The target is a globin domain-containing protein from Scleractinia, the stony corals.

Target sequence: MGCTNSRRIGNTLILHPQFKSIENTVIPLTDEQIKILRETREIIEPTKKEIGVNVYIRFLKMNPDIKSRFTEFKEISIDEINKSNGHPRRLMAAIENSIVSLDDPETFAGYVLELGRRHIRLRSKPTKSHFIDLRKAFIGSIKEPLTTNWRPEVEESWVLLFDFMTAVMMKGLSSTS

Starting minibinder sequence: SEEIILTIEEIKKIIKEYKENKENIKLKRLLRLIMAGALYKAGYEGDEEFEELYERAEKVIKE

Modelled complex:
């Protein structure tokens, strides 16, 4: 059988714009909470790679059984995750792009919904419990870079952002017919 | 269901169009969807072409 070039379908991107389903999206954050998120994101920006790595280290320590589900991580020890920049980078980029989009709720929801839809094809789909543990790992990972700026209002703002992102991602995960 | 299928070259054109017309909210929203898809392909599929496209789009949006 001759080799065919059709197997490189990855030269295209297929999108499912869901603007109607996100119409009237209300961001559950006050102006002050959004300001806190933007200010503290700037503080953690210089160390975001290390934060993303630490999030996955913490997450996989909480959930050691699921490490094998990650092609990126399954063949390396948890101590070697600092050499990886696939999932850590993707997580931090998702959070950054979400915060940048908070002034336009439809842009925010569309982005996060599409991220959720991309997980539909995973053999073992992430559950809400996994997102909750990822949030705990994330909150734990940003406390140290924010040590002198850490206060209840900061924690609450980041928890609300992450939980809202989770809700929209779970909607995207459930949107296939 | 609605699908939009974009080639690498069409994505590059969209990035350029947004760079030239940053007030176009529909282009911004489309570009954000492209970034979600590209980041997935770069991360989960190891696709270097989409990694480069993601970085290009990110740079333009941050400008």
């Amino acid at each position: 059988m001759g080799c065919t070039n059709s197997r490189r379908i990855g030269n295209t991107l297929i999108l499912h714009p869901q603007f109607k389903s996100i119409e009237n999206t209300v961001i559950p954050l006050t102006d002050e909470q959004i300001k806190i998120l933007r200010e503290t994101r700037e503080i953690i920006e210089p160390t975001k790679k290390e934060i993303g790595v630490n999030v996955y280290i913490r997450f996989l320590k909480m959930n050691p059984d699921i490490k094998s589900r990650f092609t990126e991580f399954k063949e390396i020890s948890i101590d070697e995750i600092n050499k990886s920049n696939g999932h850590p980078r993707r997580l931090m980029a998702a959070i950054e792009n979400s915060i940048v989009s908070l002034d336009d709720p439809e842009t925010f929801a569309g982005y996060v919904l599409e991220l959720g839809r991309r997980h539909i094809r995973l053999r073992s789909k992430p559950t809400k419990s996994h997102f909750i543990d990822l949030r705990k790992a994330f909150i734990g990972s940003i406390k140290e870079p924010l040590t002198t700026n850490w206060r209840p209002e900061v924690e609450e703002s980041w928890v609300l952002l992450f939980d809202f992102m989770t809700a929209v991602m779970m909607k995207g995960l459930s949107s296939t017919s | 269901s609605e699908e939009i299928i974009l080639t690498i070259e069409e994505i590059k054109k969209i990035i350029k169009e947004y760079k030239e017309n940053k007030e176009n909210i529909k282009l911004k929203r489309l570009l954000r969807l492209i970034m979600a898809g590209a980041l997935y392909k770069a991360g989960y599929e190891g696709d270097e072409e989409f990694e480069e496209l993601y970085e290009r789009a990110e740079k333009v949006i941050k400008e």

However plausible they look, all the structures and binding effects described here were computed, not measured.

## Design 1: I11T and Y54F

Swapping I11T in the binder's first helix and Y54F in its third left performance about level in silico. I11 had rested against target L13, and the smaller threonine found no lasting partner. Y54 had hydrogen-bonded to target N97, whereas phenylalanine, lacking the hydroxyl, leaned on target A93. Binder E58 picked up a bond to N97, which may have compensated. The starting binder remained the incumbent.

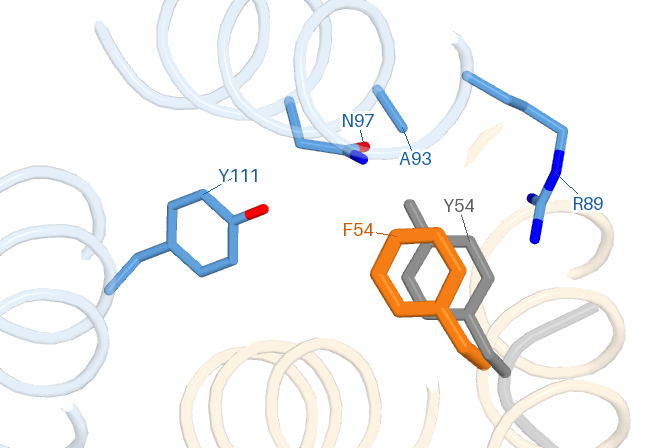
Y54F near target R89, A93, N97 and Y111, with the old side chain in gray, the new one in orange and target residues in blue. The close-ups each come from a single predicted structure, whose polar contacts are dashed; some don't hold up in repeat predictions, and the text doesn't count them.

## Design 2: R32E and E58S

With R32E in the second helix and E58S in the third, this design outperformed the incumbent in silico. Glutamate at 32 kept arginine's hydrogen bonds to target N97 and S101 and its contact with T107, but no longer reached V100 or Y111. E58 had sat near target E96, and the neutral serine made no steady contact. Elsewhere, binder Y44 gained a hydrogen bond to target H119, while Y54 lost its bond to N97.

Relief of the repulsion between the two glutamates is a plausible reason for the gain, though neither swap was tested alone. Both were carried forward.

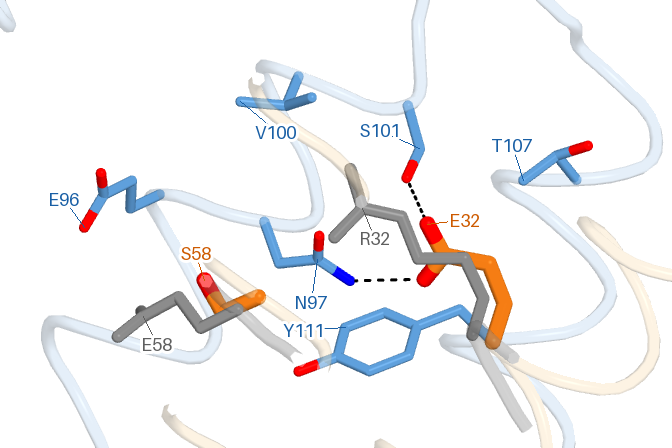
R32E and E58S with target E96, N97, V100, S101, T107 and Y111.

## Design 3: L6V and L33V

The pair L6V, in the binder's strand, and L33V, in its second helix, underperformed in silico. V6 preserved the backbone hydrogen bonding to target L13 and added side-chain contact with L13 and L15. L33 had nestled among target L15, P17, F19, G110 and E114, but the shorter valine lost P17 and G110. Poorer filling of that largely nonpolar patch may have been the cost, although V6 could also have contributed. The incumbent stayed.

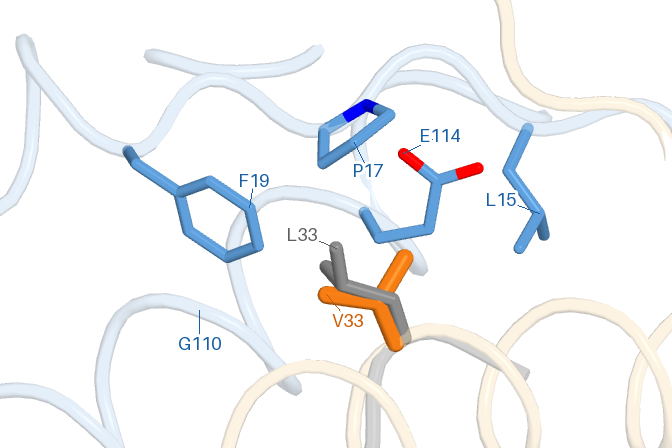
L33V among target L15, P17, F19, G110 and E114.

## Design 4: I4T

On its own, the strand swap I4T underperformed by a wide margin in silico. I4 had paired its backbone with target L15 and laid its side chain against P17. With threonine, the binder could not be placed reliably, so there were no new contacts to read. Threonine has the same backbone groups, which suggests that its shorter, more polar side chain supported the pairing less well. The swap was dropped.

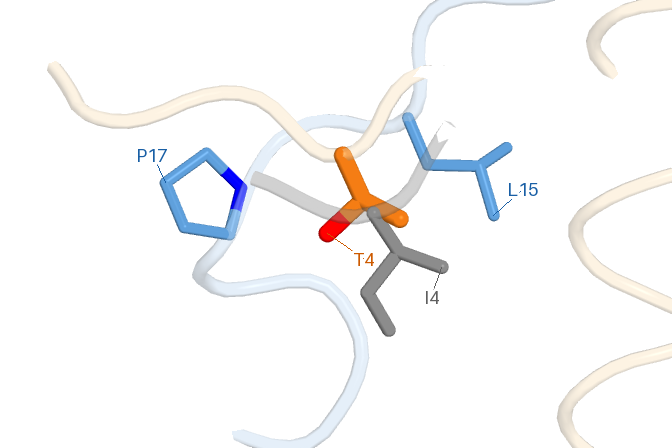
I4T beside target L15 and P17.

## Design 5: I4V and R29K

Combining I4V in the strand with R29K in the second helix also underperformed badly in silico. Valine kept position 4 nonpolar but shortened the side chain next to target P17. R29 had formed salt bridges with target D104 and E106, and lysine retains the charge with fewer hydrogen-bonding options. No trustworthy complex emerged, so either conservative swap could have been responsible. Neither was kept.

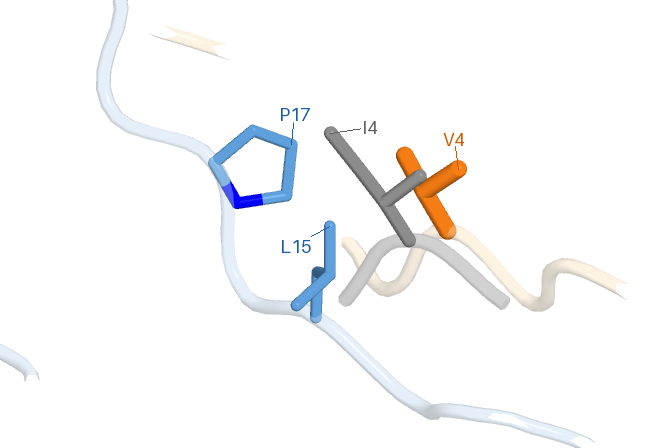
I4V beside target L15 and P17.

## Design 6: L33A

L33A, in the second helix, heavily underperformed the incumbent in silico and was discarded. The binding arrangement became uncertain once a methyl group replaced the leucine that had spanned target L15, P17, F19, G110 and E114. Together with the milder loss in the design containing V33, this suggested that the patch needs a sizeable hydrophobic side chain.

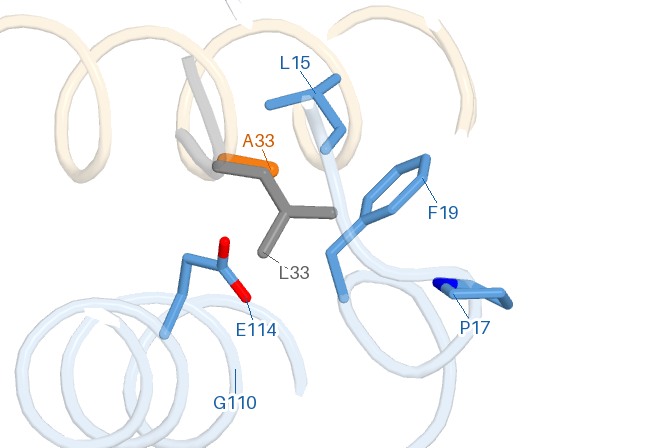
L33A with target L15, P17, F19, G110 and E114.

## Design 7: L39E and Y44E

Two glutamates in the second helix, L39E and Y44E, gave a design that underperformed in silico. L39 had touched target R90 and A94, and E39 held only R90. Y44 had lain against target H87, H119 and L122, hydrogen-bonding to H119. E44 instead bonded to H87 and formed a salt bridge with R90.

Despite that favorable charge pairing, nonpolar contact was lost, as were hydrogen bonds from binder E3 to target H16 and from binder Y54 to target A93 and Y111. The cost could not be assigned to one swap, and the incumbent stood.

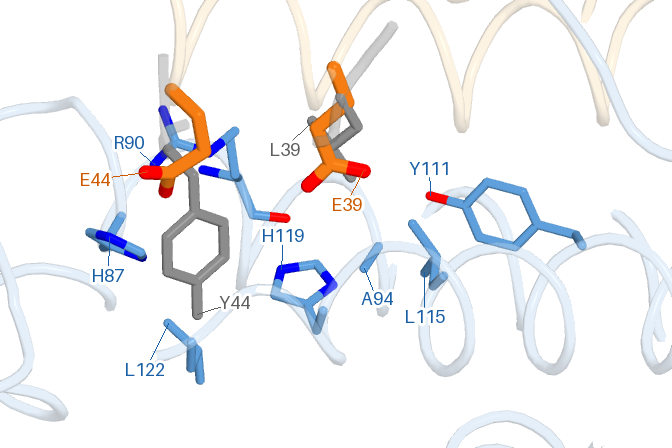
L39E and Y44E with target H87, R90, A94, Y111, L115, H119 and L122.

## Design 8: E2D and K62P

E2D in the opening loop, paired with K62P in the third helix, underperformed severely in silico, leaving no dependable model of the complex. E2 had only grazed target L15, H16 and P17, while K62 had made a salt bridge with target E96. Proline removes that charge and tends to disrupt helices, making it the likelier culprit, though this was not isolated. Both swaps were set aside.

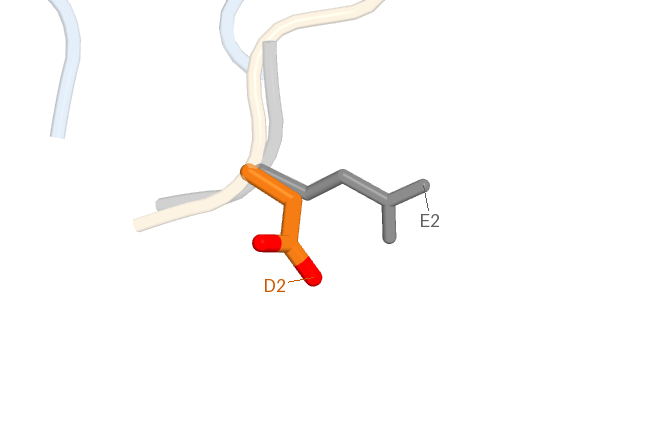
E2D, with the variant laid onto the earlier design's pose and no target residue close enough to draw.

## Design 9: A36V and E49M

The design carrying A36V in the second helix and E49M in the third underperformed greatly in silico. A36 had fitted against target Y111, E114 and L115, whereas E49 had no regular partner on the target. Valine is bulkier and less suited to helices than alanine, so it may have crowded a close fit. Without a credible complex this remained an inference, and neither swap was retained.

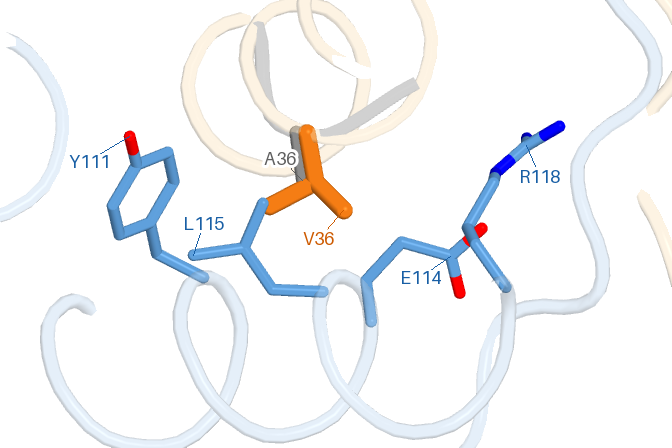
A36V near target Y111, E114, L115 and R118, with the variant laid onto the earlier design's pose.

## Design 10: L6F

The lone strand swap L6F underperformed sharply in silico and was not kept. L6 had contributed backbone hydrogen bonding to target L13, yet the phenylalanine variant had no reliable placement. That backbone contact does not explain the loss. The rigid ring may have fitted poorly beside target L13 and L15, or within the binder itself.

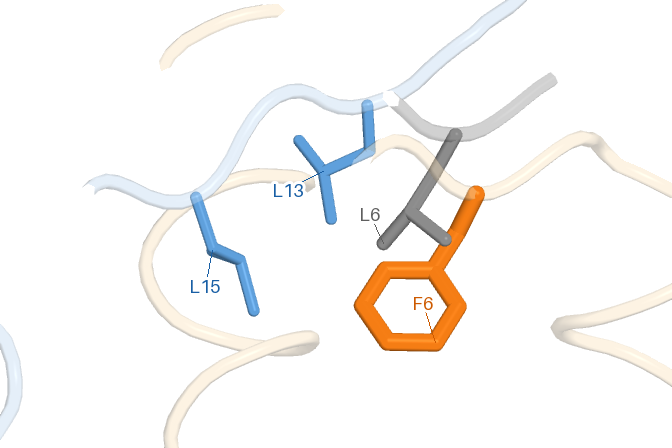
L6F beside target L13 and L15.

## Design 11: L6T and Y40Q

Together, L6T in the strand and Y40Q in the second helix far underperformed the incumbent in silico. Threonine introduced a polar group where L6 had paired with target L13, and glutamine removed the ring that had rested on target R118. Either loss of nonpolar surface could have mattered, but the complex was too uncertain to tell. The incumbent was unchanged.

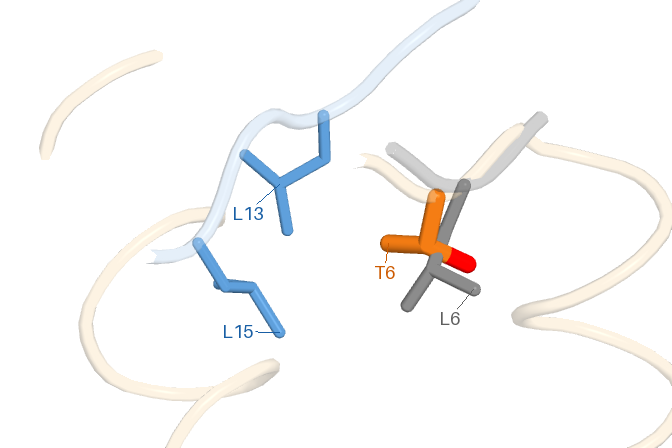
L6T beside target L13 and L15, with the variant laid onto the earlier design's pose.

## Design 12: S1A and L39D

S1A at the binder's N-terminus and L39D in its second helix underperformed by a large margin in silico, with no convincing bound arrangement. S1 had merely brushed target H16, P17 and Q18, while L39 had sat against R90 and A94. Aspartate is short, charged and a poor helix former, so it was the more suspect swap. Both designs with an acid at 39 had now lost ground, though each carried another swap. This pair was dropped.

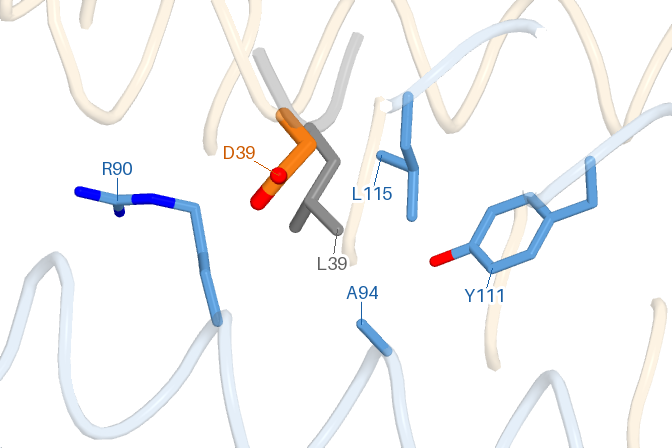
L39D with target R90, A94, Y111 and L115.

## Design 13: E32Q and A36R

In silico, the second-helix pair E32Q and A36R underperformed drastically and was rejected. E32 had hydrogen-bonded to target N97 and S101, which glutamine could in principle also do. Arginine at 36 demanded far more room against target Y111, E114 and L115 than alanine had. Crowding would fit the design containing V36 too, but neither yielded a dependable complex or tested position 36 alone.

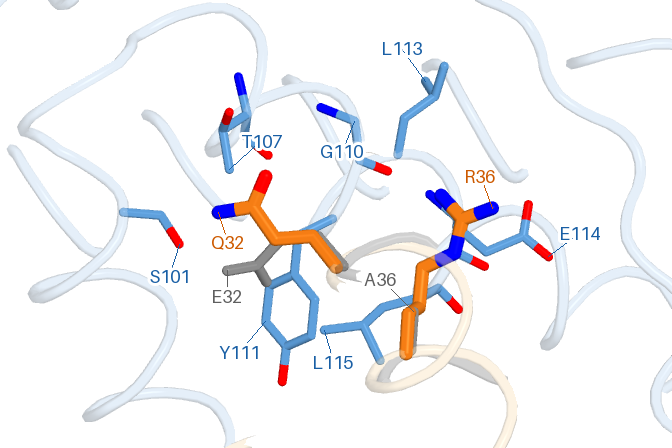
A36R and E32Q with target S101, T107, G110, Y111, L113, E114 and L115, the variant laid onto the earlier design's pose.

## Design 14: Y44E and E55Y

Y44E in the second helix, this time with E55Y in the third, outperformed the incumbent in silico. The binder shifted on the target. E44 gave up tyrosine's contacts with target H87, H119 and L122 for a salt bridge with R90, a backbone hydrogen bond to R89 and contact with L115. Position 55 traded its salt bridge with target R89 for a tyrosine lying against the nonpolar V100.

In the new pose, binder L39 made a backbone hydrogen bond to target N97. There were apparent costs too: binder R29 lost its salt bridges, and binder E32 came near the like-charged target D104. Since Y44E had also appeared in the unsuccessful design 7, its value probably depended on the accompanying residues and the pose. Both swaps joined the incumbent.

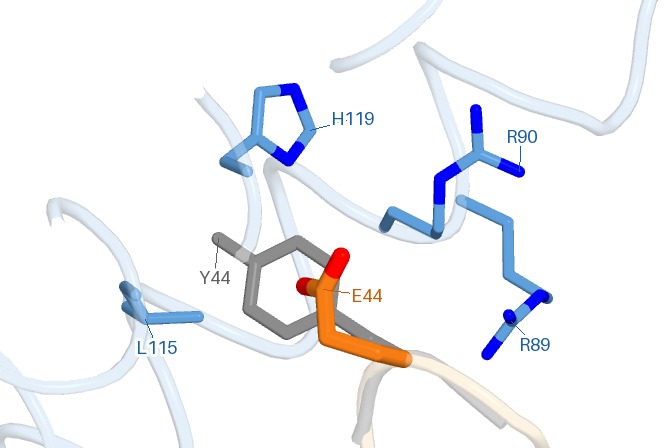
Y44E with target R89, R90, L115 and H119, the old binder laid onto the new pose.

## Design 15: I4K

The single strand swap I4K outperformed the new incumbent in silico and was carried forward. Lysine kept the backbone pairing with target L15 but lost isoleucine's contact with P17. Farther away, binder R29 regained its salt bridge with target E106 and touched F19, while binder L33 reached target I22.

The P17 contact was therefore dispensable here, and the gain may have come from a small resettling of the second helix. The longer isoleucine and lysine had both fared better than threonine or valine, but those were tried before the pose shifted, valine with a second swap, so a length preference remained tentative.

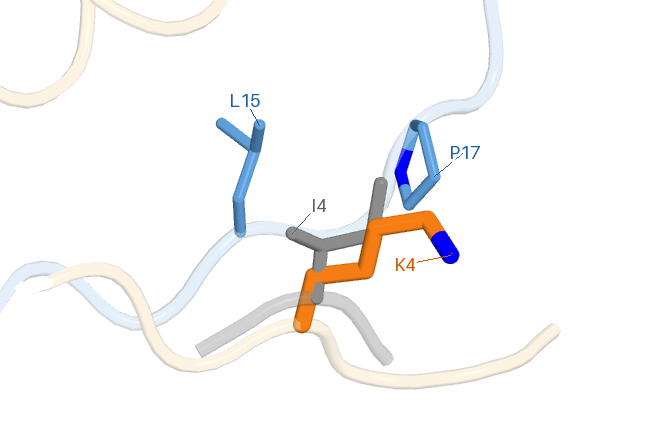
I4K beside target L15 and P17.

## Design 16: E44I

E44I, in the second helix, underperformed steeply in silico, and no reliable complex was found. In the incumbent, E44 had formed a salt bridge with target R90 and a hydrogen bond to H119. Isoleucine's side chain can do neither. Because the earlier tyrosine had also bonded to H119, this site appeared to favor a long side chain with a polar tip. Glutamate stayed.

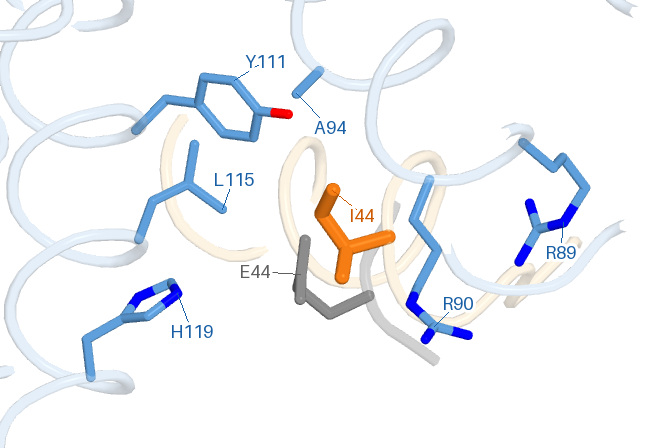
E44I with target R89, R90, A94, Y111, L115 and H119.

## Design 17: E3N and Y54W

With E3N in the opening loop and Y54W in the third helix, the design strongly underperformed in silico. E3 had lain along target I14 and H16, and Y54 against V100. Asparagine shortens the reach and removes a charge, while tryptophan needs extra room. The bound arrangement was too uncertain to separate these possibilities, and neither swap was kept.

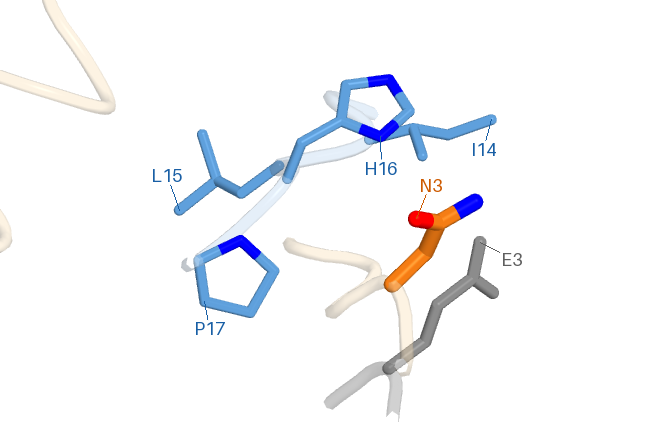
E3N near target I14, L15, H16 and P17.

## The resulting binder

Design 15 was the overall best, carrying I4K, R32E, Y44E, E55Y and E58S. It far outperformed the starting binder in silico, and its interface was predicted with confidence.

Final sequence: SEEKILTIEEIKKIIKEYKENKENIKLKRLLELIMAGALYKAGEEGDEEFEELYYRASKVIKE

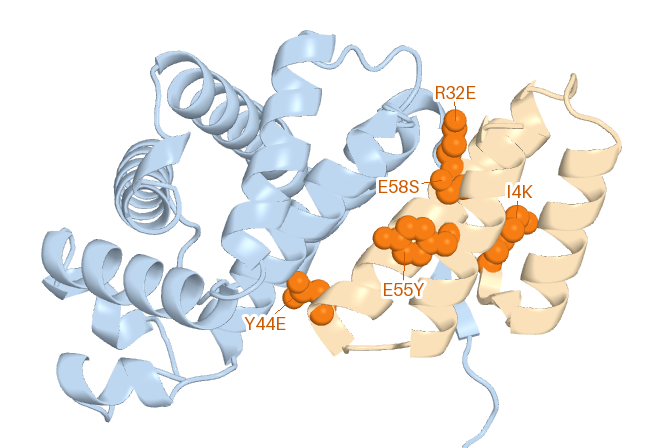
The whole final complex, with the target in pale blue, the binder in pale orange and side chains that differ from the start as orange spheres.

## What the predictions favor

The predictions favor a binder strand whose backbone pairs with target L13 and L15 through positions 6 and 4. Leucine suited position 6, where phenylalanine should be avoided. Lysine did best at 4, where threonine fared badly in the earlier pose.

Along the second helix, they favor a full-sized hydrophobic residue at 33 against target L15, P17, F19 and I22, and a polar tip at 44, with glutamate engaging target R90 and H119 in the final pose. Alanine at 33 and isoleucine at 44 were each very costly on their own. Evidence from paired swaps more tentatively supports arginine at 29 near target E106, a small residue at 36 against G110 and Y111, leucine rather than an acid at 39, and an aromatic ring at 40 beside R118.

On the third helix, the best model set tyrosines 54 and 55 against target V100, with a neutral serine at 58 and lysine 62 bridging to target D103. Designs with tryptophan at 54 or proline at 62 did poorly, though each carried another swap. Binder E32 ended up near the acidic target D104 and E106, so its presence in the best design does not show that this surface favors a negative charge.